Target, a DUF192 domain-containing protein from a Candidatus Woesearchaeota archaeon: MEAGLINLTQNKAIAHDFKACKSLISKARGLMFSKKRNLIFIFDKEKKISLHMLFVFFPVWAVYLDKGKKAIYKKKLYPFISCIRPEHKAKYILELVKNPAINEGDKISWQKQKLL

Starting design, a minibinder of 67 residues: HLSEEERKAIVAFLLDKFNNAIKDTEAKIAELEARIGSLSKEEREDLRIHKVVLKVHLFGRSIVRKQ

Computed backbone of the complex, before any changes:
């Protein structure tokens, strides 16, 4: 399987295409004014992260992952009106355009190809 | 300051985004309403929220159309 994003706990592919956001600018923009696409936000350390949907024109599923890539929080976000307050610490955040097969506690993995 | 050409390009881009989002949102509402009598609690909430989202998209498009 050449799947990009995998649920190790369930042994299921979640998504084949995604883009990693490491820079401050790419994280700040996120999916604003974007076409439908999957993103992984990568932070330098675990911290409380808020999310907004301003100028995002489609629903997304947000999944907060700890430093061990374990899913700790999942929420469906709607265009413009949804947000997540900074209550959960994460080192990684998935923003996925389809409801992912992920339960809290699941371990997630991905392979980096053609990064930067 | 933006040129007239740049302004027209931005307006066209935003109208396209809103029109596509409106189309997708209307399709989702229609899909759920076709099954209105059999929706789960979660699906009923999804329907309610998509109706709000539709109003937001329509309002956003109306603002862009005034430009």
């Amino acid at each position: 399987m050449e799947a990009g994003l995998i649920n190790l706990t369930q042994n299921k592919a979640i998504a084949h295409d995604f883009k990693a956001c490491k820079s401050l600018i790419s994280k700040a923009r996120g999916l604003m004014f974007s076409k439908k696409r999957n993103l992984i936000f990568i932070f330098d350390k675990e911290k409380k992260i808020s999310l907004h949907m301003l100028f995002v024109f489609f629903p997304v599923w947000a999944v907060y992952l700890d430093k061990g890539k374990k899913a700790i929080y999942k929420k469906k976000l709607y265009p413009f009106i949804s947000c997540i307050r900074p209550e959960h610490k994460a080192k990684y955040i998935l923003e996925l355009v389809k409801n992912p097969a992920i339960n809290e506690g699941d371990k997630i993995s991905w392979q980096k190809q053609k990064l930067l | 300051h933006l040129s007239e050409e740049e302004r027209k390009a931005i307006v066209a881009f935003l109208l396209d985004k809103f029109n596509n989002a409106i189309k997708d949102t209307e399709a989702k509402i229609a899909e759920l309403e076709a099954r209105i009598g059999s929706l789960s609690k979660e699906e009923r909430e999804d329907l309610r929220i998509h109706k709000v989202v539709l109003k937001v998209h329509l309002f956003g498009r109306s603002i862009v159309r005034k430009q």

The site is mostly loop and rich in aromatic side chains. It includes target F33, S34, K35 and K36, then F57 and P59, and the stretch Y78, P79, F80 and I81, with K76 on a strand. Binder helix 1 lies against target F33, S34, K36, F57 and F80, while helix 2 covers K76 and Y78 through I81. All structures and outcomes here come from computation, and none is measured in an experiment.

## Design 1: D46R

Computed against the starting design, D46R is strongly negative for binding. Binder D46, on helix 2, forms a salt bridge with target K76 and a hydrogen bond to target Y78. With arginine there, the binder cannot be placed on the target with confidence. The likely cause is the loss of the carboxylate that serves these partners, perhaps worsened by putting a positive charge beside a lysine. D46 stays.

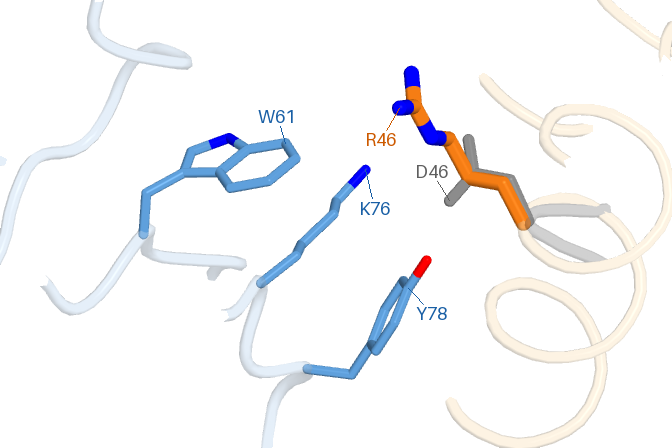
D46R, laid onto the earlier design's pose near target W61, K76 and Y78, with the old side chain in gray, the new one in orange and target residues in blue. Dashes in these pictures mark polar contacts in a single prediction; a bond that most other predictions lack is treated as absent in the text.

## Design 2: H57L

Carrying H57L, the binder is predicted to bind better than the starting design. Binder H57, further along helix 2, rests against target P79 and F80, whereas leucine touches only F80. The gain may therefore come from the kind of contact: histidine has polar nitrogens that are costly to bury, while leucine offers the phenyl ring plain hydrocarbon. This becomes the best design so far, and L57 is carried forward.

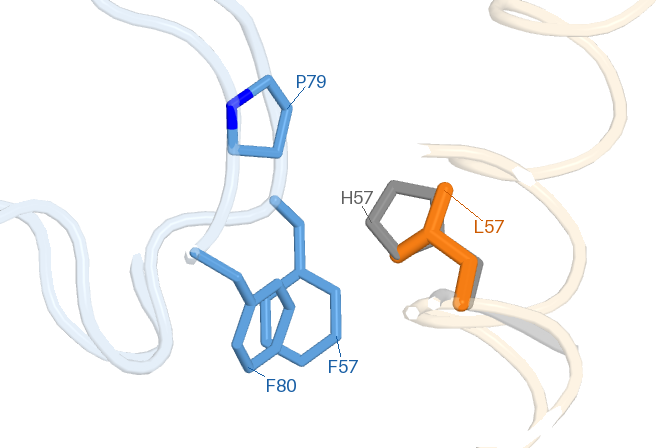
H57L with target F57, P79 and F80.

## Design 3: F13M

The F13M mutation does not appreciably alter the binder's predicted affinity for the target. On helix 1, binder F13 lies against target F33, and the flexible methionine only grazes that ring. Since the contact can fade at little cost, it probably contributes little to holding the complex together. With nothing gained, F13 is kept.

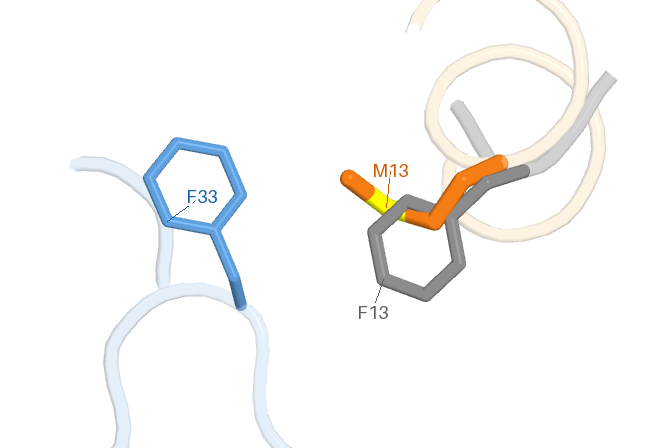
F13M with target F33.

## Design 4: L58K

In the presence of L58K, modelled binding appears unaffected. Binder position 58 directly follows L57 on helix 2, but neither leucine nor lysine makes a lasting contact with the target. Consecutive side chains on a helix point about 100 degrees apart, so the neighbor of an interface residue can face elsewhere and accept a charge. The mutation is not carried forward.

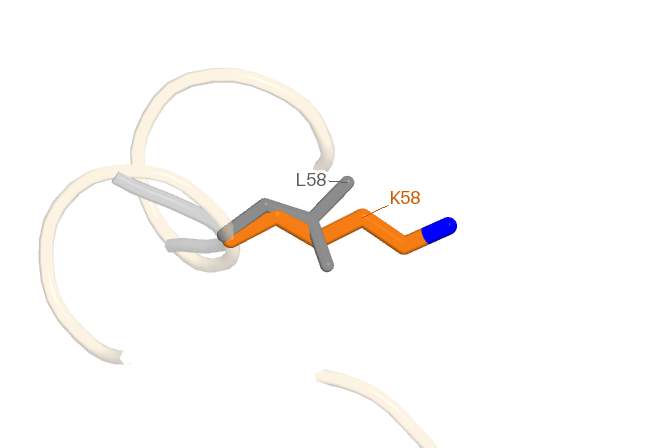
L58K, with no target residue close enough to be drawn.

## Design 5: R44Q

The R44Q variant is predicted to engage the target about as strongly as the best design so far. Binder R44 sits on helix 2 without a stable partner on the target, and glutamine finds none either. Trading this positive charge for a neutral amide seems to matter little, and R44 remains.

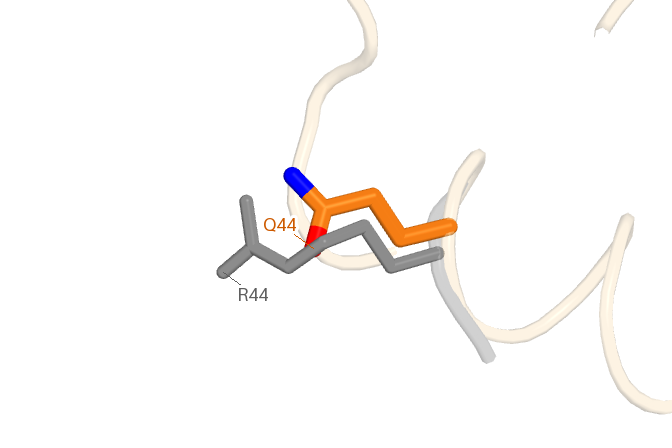
R44Q, with no target residue within drawing range.

## Design 6: A21S

If the binder acquires A21S, the complex is expected to be about as stable as before. Binder A21, on helix 1, sits against target F57. Serine preserves that contact and adds a hydrogen bond to the backbone of the same residue. A hydroxyl must give up water to make such a bond, and serine suits a helix less well than alanine, so gains and costs may cancel. A21 is retained.

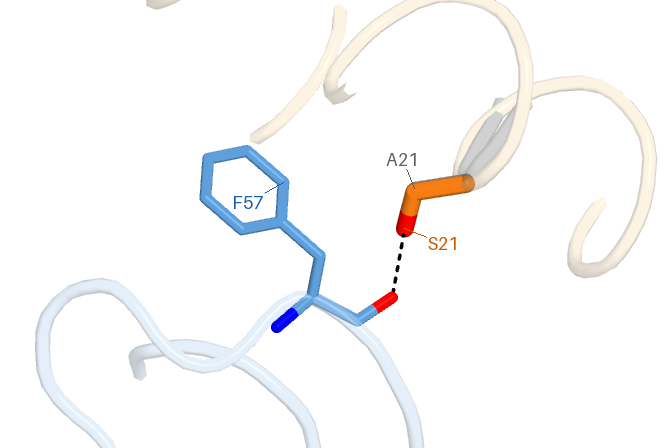
A21S with target F57.

## Design 7: F18L

Compared with the best design so far, F18L is computed to be strongly negative for binding. Binder F18 reaches from helix 1 to both target F57 and F80, forming an aromatic cluster. With leucine, no reliable bound arrangement emerges. Leucine is also hydrophobic, so the result suggests that this spot needs the size or flat face of the ring. F18 stays.

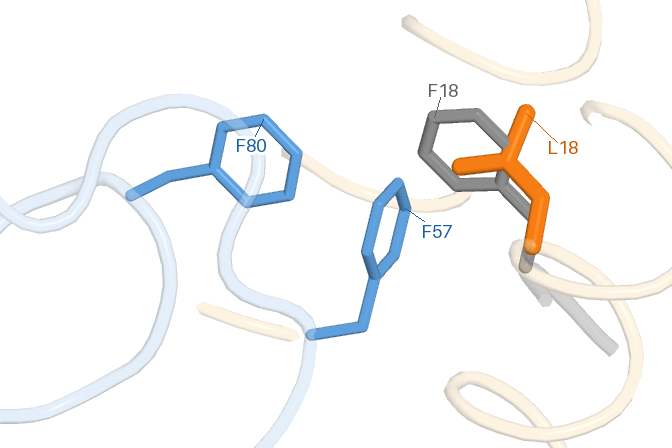
F18L with target F57 and F80.

## Design 8: L14N

With L14N, the binder is predicted to bind far worse than the best design so far. Binder L14, on helix 1, presses against target F33, while asparagine hardly reaches it. A polar amide is a poor partner for a phenyl ring, and asparagine may also weaken the helix. F13M loosens contact with the same target residue without penalty, which suggests that position 14 matters more, although that mutation is also chemically milder. L14 is kept.

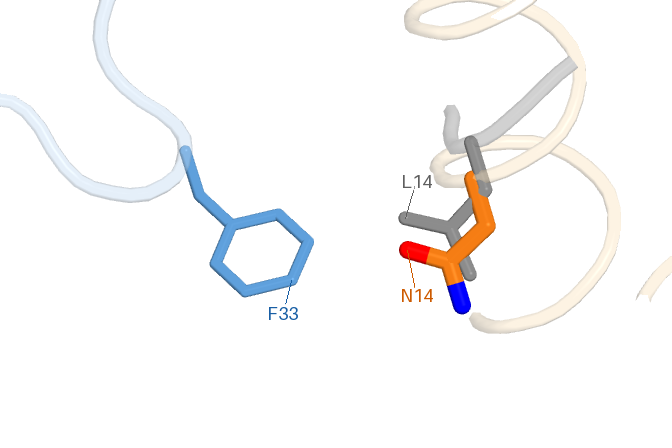
L14N with target F33.

## Design 9: I49F

Within the binder, I49F sharply decreases the predicted affinity for the target. Binder I49, on helix 2, lies against target Y78. Phenylalanine still touches that tyrosine, but binder V53, a turn along the helix, loses its own contact with it. The larger, rigid ring may disturb the way the helix settles over this loop. I49 remains.

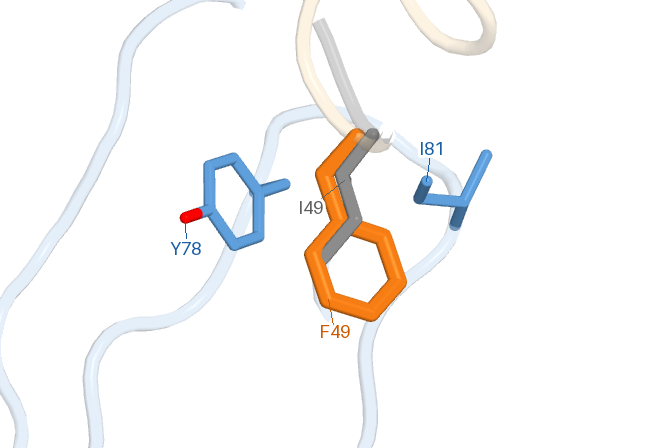
I49F with target Y78 and I81.

## Design 10: F18I

In the presence of F18I, modelled binding appears greatly diminished. The phenylalanine's contacts with target F57 and F80 again give way to a complex that cannot be modelled with confidence. Isoleucine has the same volume as leucine but branches closer to the backbone. Neither aliphatic shape replaces the ring, which strengthens the inference that hydrophobicity alone is insufficient here. F18 is retained.

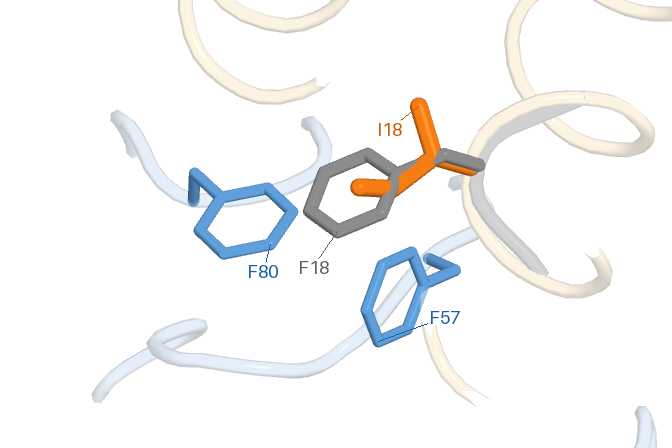
F18I with target F57 and F80.

## Design 11: F18T

The F18T variant is expected to engage the target far less strongly than the best design so far. Threonine is small and partly polar, a poor match for the target F57 and F80 rings that binder F18 touches, and the binder again has no dependable placement. What the replacements at position 18 share is the loss of a large aromatic side chain, making that the simplest explanation. F18 stays.

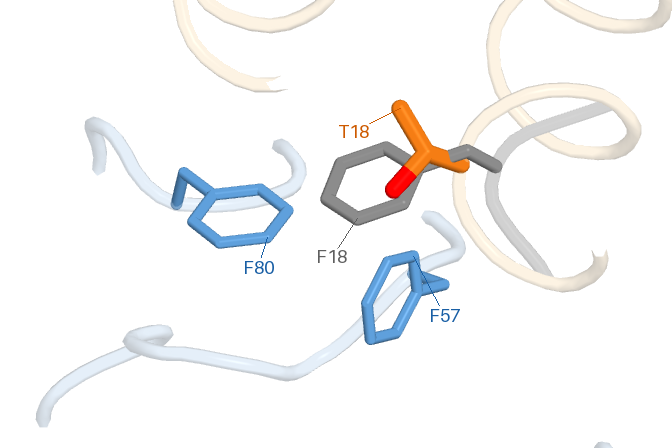
F18T with target F57 and F80.

## Design 12: I49Y

Should the binder acquire I49Y, the complex is predicted to be less stable. Tyrosine touches target Y78, as isoleucine does, so the contacts alone do not explain the drop. The penalty is milder than with phenylalanine, and this time binder V53 keeps its hold on Y78. Both rings fare worse than isoleucine, suggesting that a compact aliphatic side chain fits best. I49 is kept.

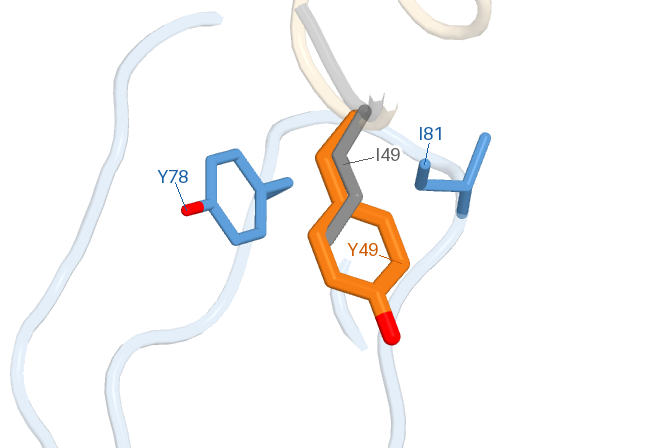
I49Y with target Y78 and I81.

## Design 13: L57F

Computed against the best design so far, L57F is flat for binding. Binder L57 touches target F80, and phenylalanine extends that reach to target F57 and P79. Meanwhile binder F18 loses its contact with F80, so the new ring may merely redistribute the packing. Leucine and phenylalanine doing equally well fits the idea that this position favors nonpolar character over histidine. L57 remains.

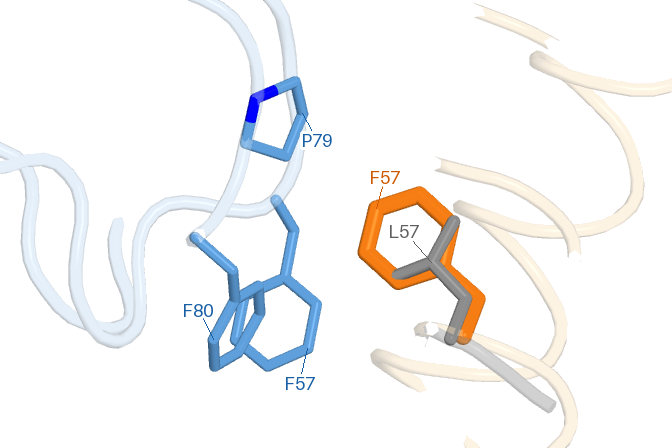
Binder L57F with target F57, P79 and F80.

## Design 14: D46F

Carrying D46F, the binder is expected to bind far worse than the best design so far. In that design, binder D46 rests against target Y78 in addition to hydrogen bonding with it and pairing with target K76. Phenylalanine can supply neither polar interaction, and the binder's position becomes uncertain. Since a neutral ring fares as badly as arginine, repulsion cannot be the whole explanation, and the carboxylate itself seems to matter. D46 stays.

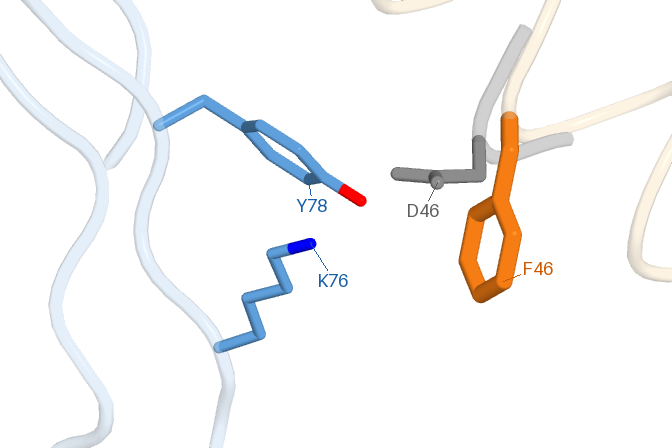
D46F with target K76 and Y78.

## Design 15: H50Y

The H50Y mutation leaves the binder's predicted affinity essentially unchanged. Binder H50, on helix 2, lies against target Y78. Tyrosine maintains this contact and adds a hydrogen bond to target K76, but binder V53 no longer touches Y78, and the two changes may offset each other. The same V53 contact disappears with I49F, so its loss alone is unlikely to explain that mutation's large penalty. H50 is retained.

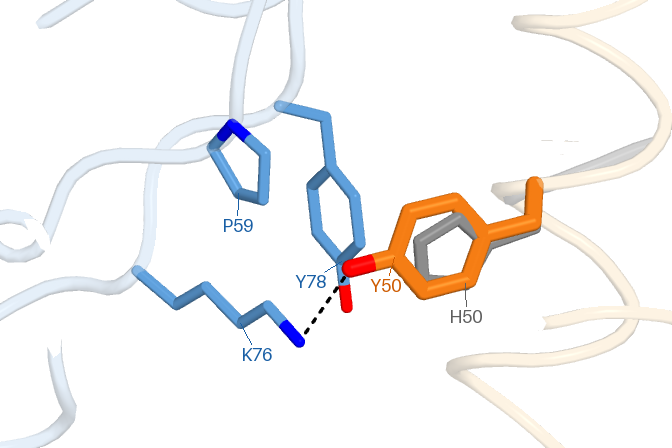
H50Y with target P59, K76 and Y78.

## Design 16: K28E

In the presence of K28E, modelled binding appears enhanced over the best design so far. Binder position 28 lies on helix 1, and neither lysine nor glutamate holds a consistent contact with the target, so contacts do not explain the gain. One possibility is longer-range attraction to a site bearing target K35, K36 and K76, though removing a positive charge with R44Q or adding one with L58K makes no clear difference. E28 is carried forward.

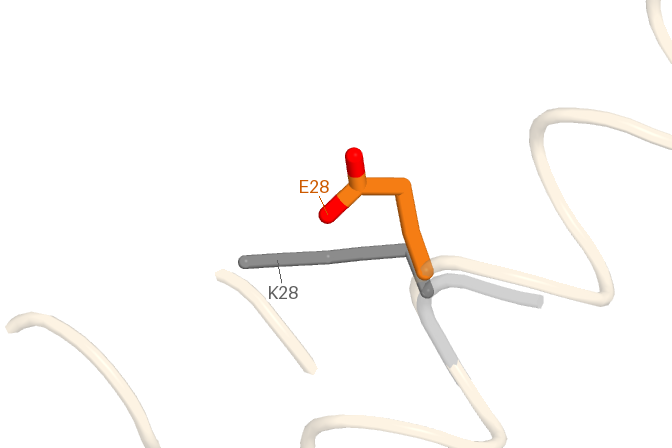
K28E, with no target residue near enough to be drawn.

## What the target wants

The best design overall carries H57L and K28E: HLSEEERKAIVAFLLDKFNNAIKDTEAEIAELEARIGSLSKEEREDLRIHKVVLKVLLFGRSIVRKQ

It is predicted to bind far better than the starting design, and its interface is modelled with confidence.

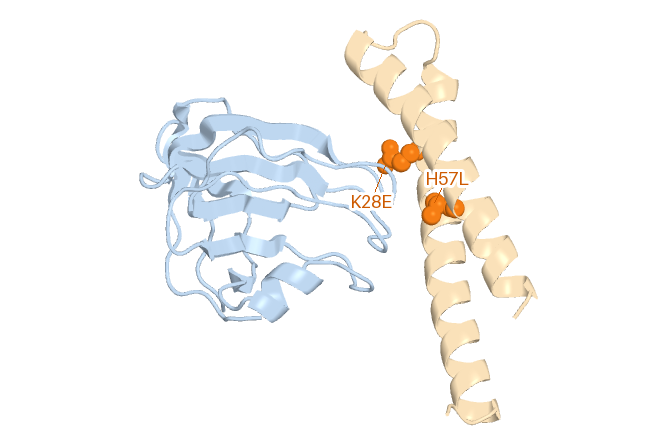
The whole final complex, with the target in pale blue, the binder in pale orange and the side chains that differ from the start as orange spheres.

The predictions favor a hydrophobic face matched closely to the target's aromatic loops. On binder helix 1, that means phenylalanine at 18 against target F57 and F80, and leucine at 14 against target F33. On helix 2, it means compact isoleucine at 49 against target Y78, and leucine or phenylalanine at 57 against target F80. Binder V52, V53 and V56 complete this face over target Y78 through I81, although their individual importance is untested.

Among polar residues, the predictions favor aspartate at binder position 46, paired with target K76 and Y78, and glutamate over lysine at 28. Binder K17 hydrogen bonds to the backbone of target S34, and binder D24 forms a salt bridge with target K36, but neither is tested by mutation. Binder positions 13, 21, 44, 50 and 58 tolerate the substitutions tried, and the added hydrogen bonds at 21 and 50 bring no computed gain.

The changes to avoid, on these predictions, are removing the ring at binder position 18, removing the carboxylate at 46, placing a polar residue like asparagine at 14, and putting an aromatic ring at 49.